The target was the DNA replication protein DnaC from Bacteria candidate phyla, possibly a single domain of it.

Target sequence: MENALAKIKSNPVSAQVYERLVKELEKLGSYEVENKKTSLHIVHSRAFLGVHPRKHGILLNIVTSEPLENERLKKVERVSANRYHNEILVTTPSEIDEMLQGWLELAYSLTSN

Starting antibody Fv, numbered sequentially along its heavy (H:) and light (L:) chains: VH: QVQLQESGPGLVAPSQSLSITCTVSGFSLQQVIINWVRQPPGKGLEWLGMIYPLERTSYNSALKSRLSISKDNSKSQVFLKMNSLHTDDTARYYCARLYNNGLAYWGQGTTLTVSS VL: DIVLTQSPASLSASVGETVTITCRASGNIDNELAWYQQKQGKSPQLLVYSASKLADGVPSRFSGSGSGTQYSLKINSLQPEDFGSYYCQHVGSTPKTFGGGTKLEIK

Modelled complex:
Amino acid sequence: MENALAKIKSNPVSAQVYERLVKELEKLGSYEVENKKTSLHIVHSRAFLGVHPRKHGILLNIVTSEPLENERLKKVERVSANRYHNEILVTTPSEIDEMLQGWLELAYSLTSN
Amino acid sequence: QVQLQESGPGLVAPSQSLSITCTVSGFSLQQVIINWVRQPPGKGLEWLGMIYPLERTSYNSALKSRLSISKDNSKSQVFLKMNSLHTDDTARYYCARLYNNGLAYWGQGTTLTVSS
Amino acid sequence: DIVLTQSPASLSASVGETVTITCRASGNIDNELAWYQQKQGKSPQLLVYSASKLADGVPSRFSGSGSGTQYSLKINSLQPEDFGSYYCQHVGSTPKTFGGGTKLEIK
């Protein structure tokens, strides 16, 4: 059975995007990776980012306490009173830009006690 | 309707300090990156610095010893402070919102004149 | 720090002509380049981001292109409202330096 990380690394497009994502995640602080069948969960106390393999890149699910507002978002879903899932497709490493970095910082900070 | 508006002292003496306020509306300041840019009279644009959602900052390396950017999310305000002013700091000062890979929303700017 | 060299510094052209403005970076900026238009007495306005993507509301006669260290802004069928100054900017990392600008005058 191929897990999500294996799917990401076997596709050159998603592998390059994922490599850039890891560089940005390392700037945030400590985290753990839960390698599931269909996705990665990036965890600091609880999951703050989902990473889903896609043919043309990766789909990120950024977890925030308020909905993000940007036209790049494919879906914004309230999943509980103070928890939003914000989905964004990333197809090139340069699409992990400073705006997205700011959102990753925000999501990470919300998992701190 | 995204709006940004700068306000500042207009005229300041050399060696004094500057504080310019950018007041924003139509979006949540806590989710966005705000940049500061200046333009001396008849000259081009010069990037000064920026502030991230969690208040991390980055500055123009030539000016960083004199610059400080901060914000107050509850007041929807971003602040630019600059110490040890020279006449060369005379310029129009803008705040702008980074959107994707470009400064898509700009204030009208406020003019600072540094003169005795 | 990335240095952007914009050329020409100024040009004159007639309505209906096509003009090209160039921006050369001192190192690879990986398409993380924006173009701005600034009319006299006004704030800059974003025309192009990510080297080639038009900002909302920008007429299709504007187009951006390039890669690596060489980038261009092309204005097809120049209109009277297109006169003013144009700036490129490296947006991918800090400092987010601007090019020196190009003043476009309509004959």

All structures and outcomes here were computed predictions, and none was measured in a laboratory.

## Design 1: H:Tyr52 and L:Lys53

Substituting H:Tyr52 to Arg and L:Lys53 to Arg made the antibody far less likely to bind, by the model. In CDR-H2, H:Tyr52 had hydrogen-bonded to the target's Glu98, while L:Lys53 had only grazed Glu95 (unprefixed residues are the target's). Arginine might seem suited to these acidic partners, but no reliable pose emerged, and the starting design remained the baseline.

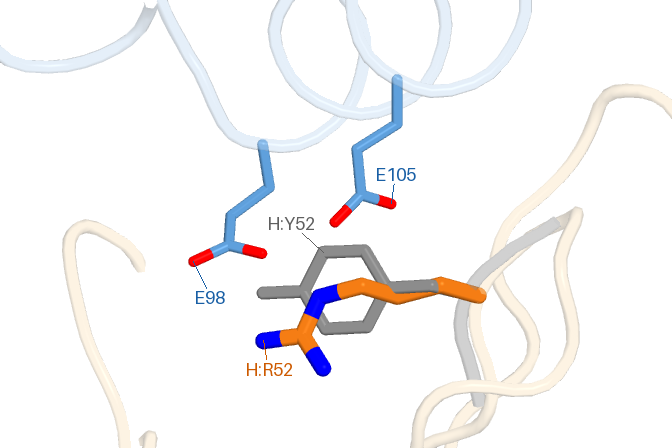
H:Tyr52 to Arg near Glu98 and Glu105, with the old side chain gray, the new one orange and target residues blue. Dashes in these pictures mark polar contacts in a single prediction; the description keeps to bonds found in a majority of the models.

## Design 2: H:Ser58 and L:Thr94

With H:Ser58 to Asp and L:Thr94 to Arg, the design ranked higher and became the baseline. In CDR-L3, arginine turned a glancing contact with Glu98 into a salt bridge, joining the one from L:Lys96. H:Met50 also settled against Glu98, while H:Tyr52 lost its hydrogen bond. Neither residue at H:58 touched the target steadily, so the added charge pairing was the likelier, though untested, explanation.

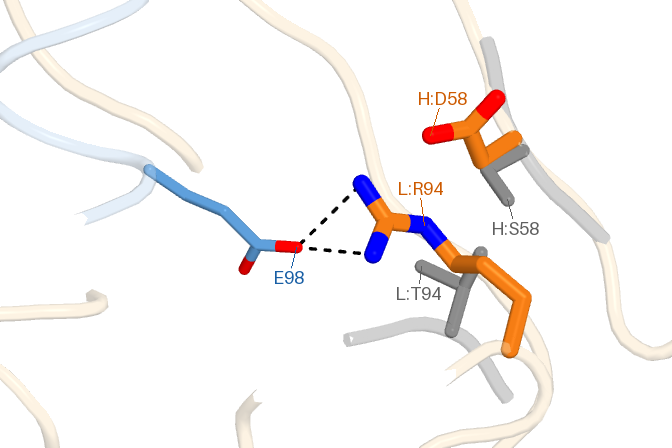
L:Thr94 to Arg and H:Ser58 to Asp, shown with Glu98.

## Design 3: H:Arg56

The single substitution H:Arg56 to Tyr caused the modelled interface to deteriorate sharply, and it was discarded. The arginine had formed a salt bridge with Glu105 on the target's helix. Neutral tyrosine cannot replace that pairing, which probably explained why the antibody could no longer be placed with confidence.

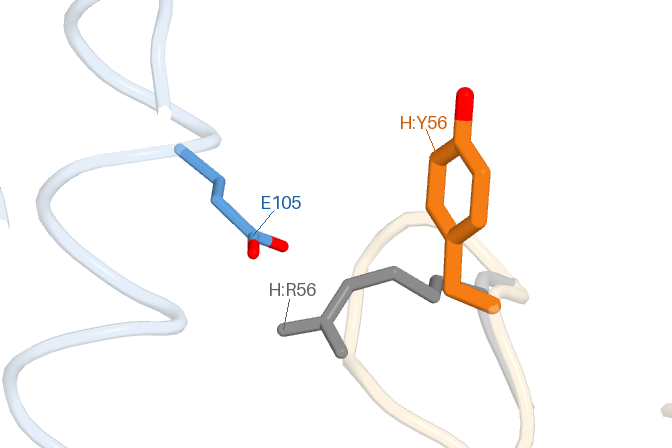
H:Arg56 to Tyr beside Glu105, with the variant laid onto the earlier pose.

## Design 4: H:Leu98 and L:Asp30

Combining H:Leu98 to Val with L:Asp30 to Trp ranked far below the baseline. The CDR-H3 leucine had rested against Glu98, and the aspartate had brushed Ser94. Valine may have been too short or tryptophan too bulky, but without a dependable pose neither idea could be checked. Both were dropped.

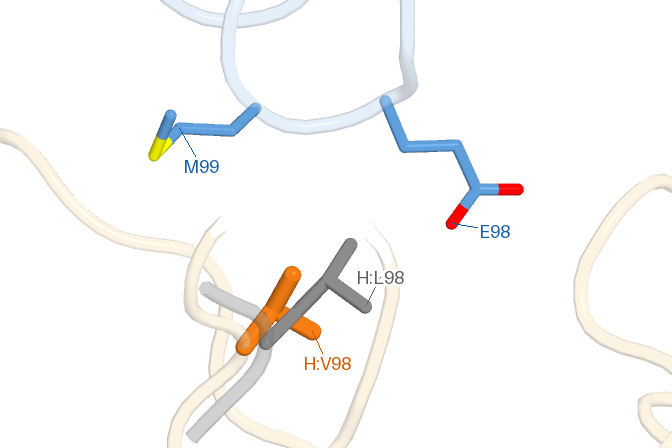
H:Leu98 to Val near Glu98 and Met99.

## Design 5: H:Gln30 and H:Gln31

After H:Gln30 to Glu and H:Gln31 to Leu in CDR-H1, binding was far less likely, by the model, and the baseline stood. H:Gln31 had hydrogen-bonded to the backbone of Pro67 and Glu69 and packed against Leu68, while H:Gln30 lay lightly against Glu66 and Leu106. Leucine cannot make those side-chain bonds, and glutamate may have repelled Glu66. No convincing pose was found to separate these effects.

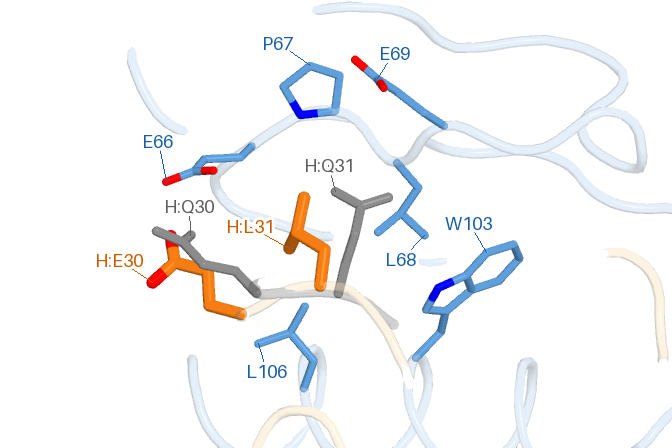
H:Gln30 to Glu and H:Gln31 to Leu beside Glu66, Pro67, Leu68 and Glu69.

## Design 6: H:Tyr52

The modelled interface improved greatly with H:Tyr52 to Trp, which entered the baseline. Tyrosine had by now only skimmed the helix, whereas tryptophan packed against Glu98, Gln101 and Gly102. Glycine has no side chain, so it presumably left room for the broad indole ring to lie close. The gain came despite losing H:Met50's packing, H:Gln31's backbone bond to Trp103 and a salt bridge between L:Glu32 and Arg20.

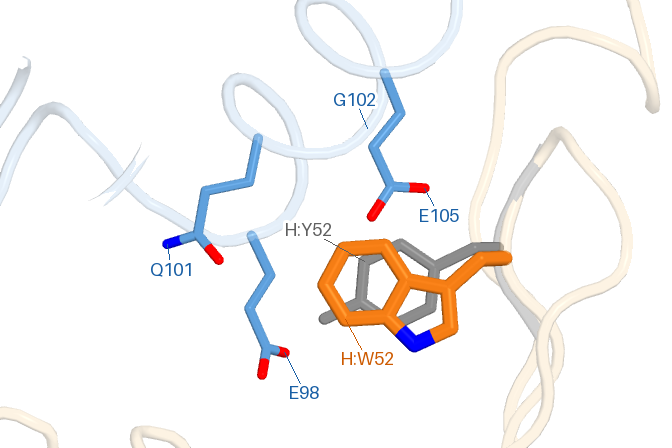
H:Tyr52 to Trp with Glu98, Gln101, Gly102 and Glu105.

## Design 7: H:Asn100 and L:Gly92

A design carrying H:Asn100 to Lys and L:Gly92 to Met ranked lower and was set aside. The asparagine had sat loosely among Glu71, Arg72, Asp97 and Met99, and lysine formed a salt bridge with Glu71. However, H:Tyr99 stopped packing against Asn70, and methionine made no lasting contact where glycine had grazed Glu98. Either substitution could have been responsible.

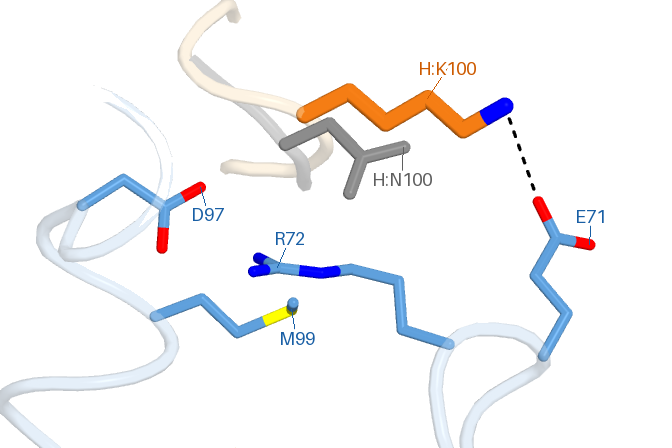
H:Asn100 to Lys among Glu71, Arg72, Asp97 and Met99.

## Design 8: H:Leu54 and L:Arg94

Changing H:Leu54 to Lys and L:Arg94 to Lys left the ranking essentially level, so the baseline was retained. H:Lys54 kept leucine's packing against Glu105 and Leu106, probably through its long hydrocarbon stem, and also reached Ser109. L:Lys94 preserved the salt bridge to Glu98, suggesting that either positive side chain could serve there.

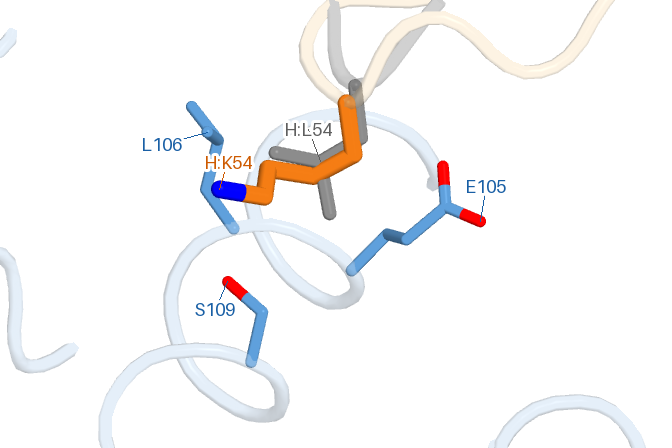
H:Leu54 to Lys beside Glu105, Leu106 and Ser109.

## Design 9: H:Asn101

With H:Asn101 to Tyr, the antibody was about as likely to bind as before, by the model. The ring packed against Asp97, where asparagine had made only faint contact with Ser94 and Asp97. The position evidently had room for a larger residue without rewarding it, and the substitution was not kept.

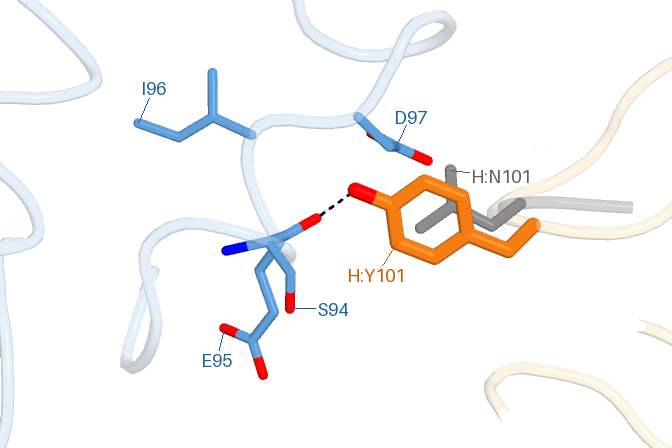
H:Asn101 to Tyr near Ser94, Glu95, Ile96 and Asp97.

## Design 10: H:Arg56 and H:Leu98

The pairing of H:Arg56 to Tyr with H:Leu98 to Ile ranked far lower and was rejected. The baseline's salt bridge to Glu105 and packing against Glu98 gave way to an uncertain pose. Since the tyrosine alone had done similar damage in design 3, little could be learned about isoleucine.

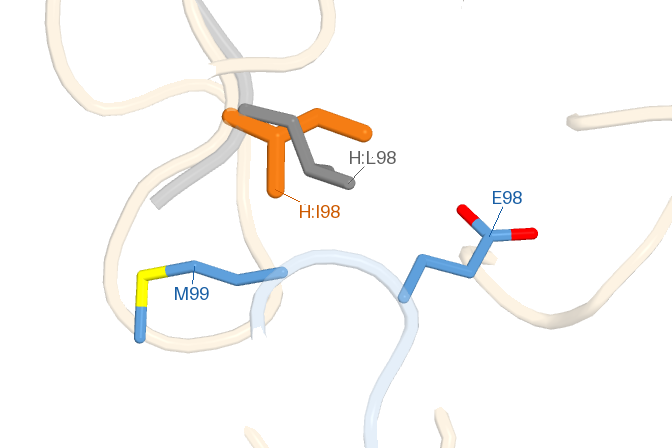
H:Leu98 to Ile near Glu98 and Met99, with the variant laid onto the earlier pose.

## Design 11: H:Ile33 and H:Asn100

Substituting H:Ile33 to Lys and H:Asn100 to Ile made the modelled interface deteriorate severely, and neither was retained. H:Ile33 had packed against Glu98, and H:Asn100 had lain near Glu71 and Arg72. The pair put a charge at a packing position and a hydrophobic group in polar surroundings. Either might have been costly, but no trustworthy pose remained to inspect.

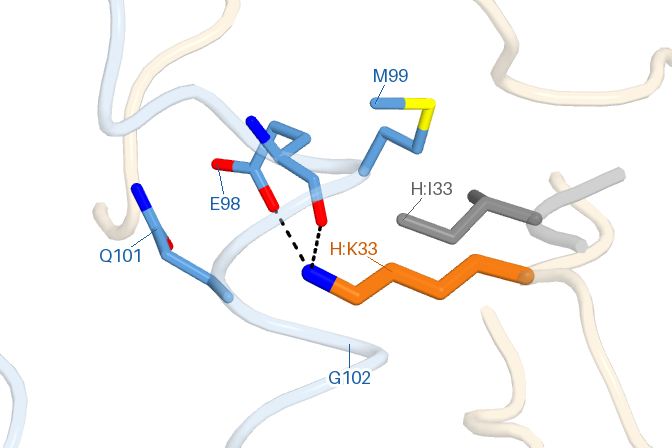
H:Ile33 to Lys near Glu98, Met99, Gln101 and Gly102.

## Design 12: H:Leu98 and H:Tyr99

With H:Leu98 to Phe and H:Tyr99 to Phe, the design ranked below the baseline, which stayed in place. H:Phe98 extended its packing from Glu98 to Asp97. H:Phe99 still lay against Asn70 and Glu71 and reached Met99, but lacked the hydroxyl that had bonded to Glu71. That loss, or the added bulk at H:98, may have outweighed new hydrogen bonds elsewhere to Glu66, Asp97 and Trp103.

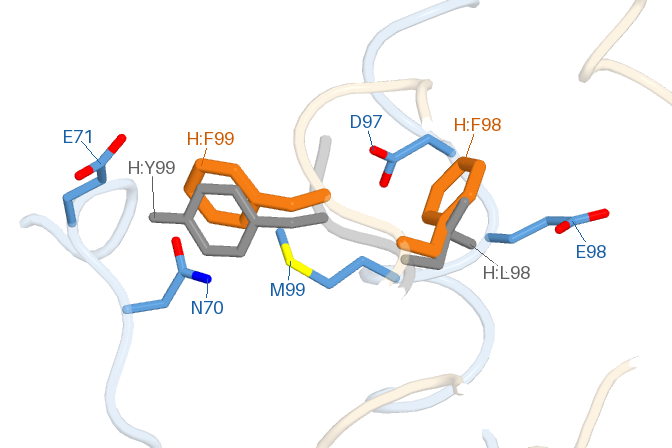
H:Leu98 to Phe and H:Tyr99 to Phe with Asn70, Glu71, Asp97, Glu98 and Met99.

## Design 13: H:Leu54 and H:Tyr99

The modelled interface held roughly steady after H:Leu54 to Thr and H:Tyr99 to Arg, so neither was adopted. Threonine gave up packing on Leu106 but hydrogen-bonded to Glu105. Arginine exchanged tyrosine's packing and hydrogen bond for a salt bridge with Glu71, and a like-charge approach between L:Asp56 and Glu71 disappeared. Unlike phenylalanine, arginine still gave Glu71 a polar partner, which may have made it tolerable.

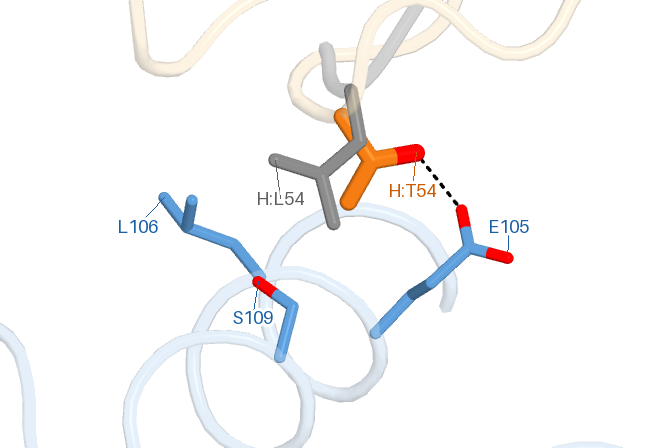
H:Leu54 to Thr beside Glu105, Leu106 and Ser109.

## Design 14: H:Gln30 and H:Gln31

Introducing H:Gln30 to Ser and H:Gln31 to Leu made binding more likely, by the model, and gave a new baseline. Serine hydrogen-bonded to Glu66, which glutamine had scarcely reached. Leucine surrendered the bonds to the Pro67 and Glu69 backbone and packed against Glu66 and Leu68. H:Ser28 also gained a hydrogen bond to Glu66, and H:Asn100 bonded to Asn70 and Glu71.

The same leucine had appeared in design 5, which suggested that the glutamate at H:30 had been the difficulty there, although the baseline had also changed in between.

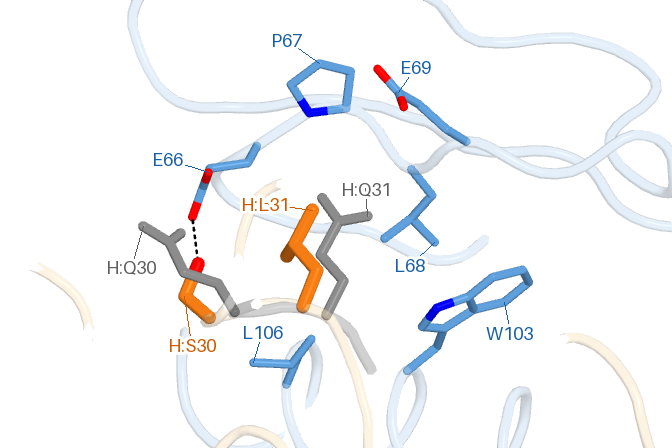
H:Gln30 to Ser and H:Gln31 to Leu beside Glu66, Pro67, Leu68 and Glu69.

## Design 15: H:Ile33 and H:Asn100

The combination of H:Ile33 to Leu and H:Asn100 to Arg ranked far lower and was not kept. Leucine still packed against Glu98. Arginine traded asparagine's hydrogen bonds to Asn70 and Glu71 for a salt bridge with Glu71. H:Ser28 lost its bond to Glu66, while the H:Leu31 backbone gained one to Trp103. These shifts did not readily explain so large a fall.

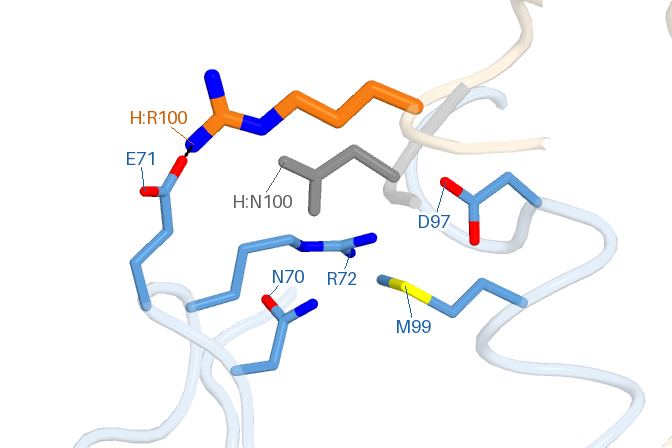
H:Asn100 to Arg near Asn70, Glu71 and Arg72.

## Design 16: H:Asn100 and H:Asn101

With H:Asn100 to Arg and H:Asn101 to Tyr, the modelled interface deteriorated, and the baseline was unchanged. Arginine again replaced the hydrogen bonds with a salt bridge to Glu71, and H:Ser28 again released Glu66. Tyrosine kept the packing on Asp97, reached Glu95 and hydrogen-bonded to Arg72. Because it had been neutral on an earlier baseline, arginine was the likelier cause.

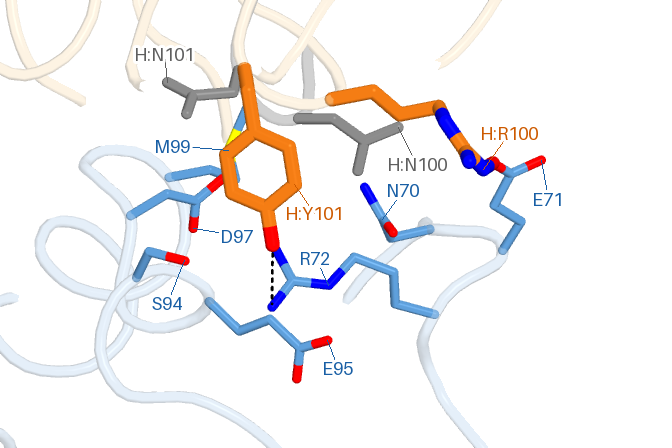
H:Asn100 to Arg and H:Asn101 to Tyr with Asn70, Glu71, Arg72, Glu95 and Asp97.

## The final design and the target's preferences

Design 14 was the best overall and ranked far above the start, with a confidently predicted interface. It carried H:Gln30 to Ser, H:Gln31 to Leu, H:Tyr52 to Trp, H:Ser58 to Asp and L:Thr94 to Arg.

Final sequence: VH: QVQLQESGPGLVAPSQSLSITCTVSGFSLSLVIINWVRQPPGKGLEWLGMIWPLERTDYNSALKSRLSISKDNSKSQVFLKMNSLHTDDTARYYCARLYNNGLAYWGQGTTLTVSS VL: DIVLTQSPASLSASVGETVTITCRASGNIDNELAWYQQKQGKSPQLLVYSASKLADGVPSRFSGSGSGTQYSLKINSLQPEDFGSYYCQHVGSRPKTFGGGTKLEIK

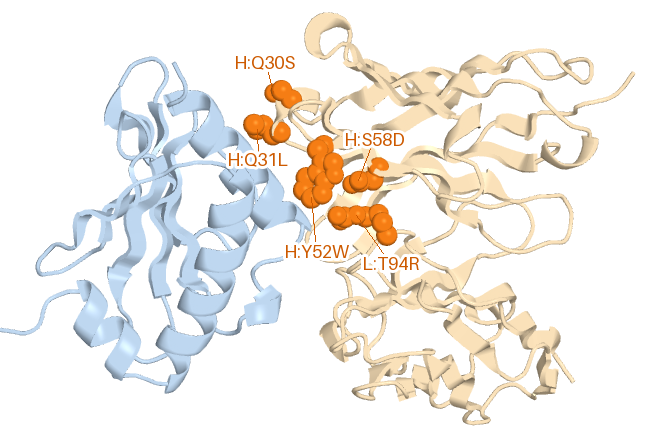
The final complex, with the target pale blue, the antibody pale orange and side chains that differ from the start as orange spheres.

Along the target's helix, the predictions favored tryptophan at H:52 over Glu98, Gln101 and Gly102, and arginine at H:56 opposite Glu105. These were the clearest preferences, since single substitutions isolated them. Glu98 was best served by positive side chains at L:94 and L:96, with aliphatic packing from H:Ile33 and H:Leu98. On the target's loop, the predictions favored serines at H:28 and H:30 for Glu66, leucine at H:31 against Leu68, and the hydrogen-bonding H:Tyr99 and H:Asn100 for Asn70 and Glu71. H:54 and H:101 tolerated varied side chains.

The predictions argued against removing the charge at H:56 and, less certainly, against an acid at H:30 or replacing H:Ile33, H:Leu98 or H:Asn100. Although this surface was acidic, positive charge was not favored everywhere: designs adding it at H:33, H:52 or H:100 all ranked lower, even when a new salt bridge formed.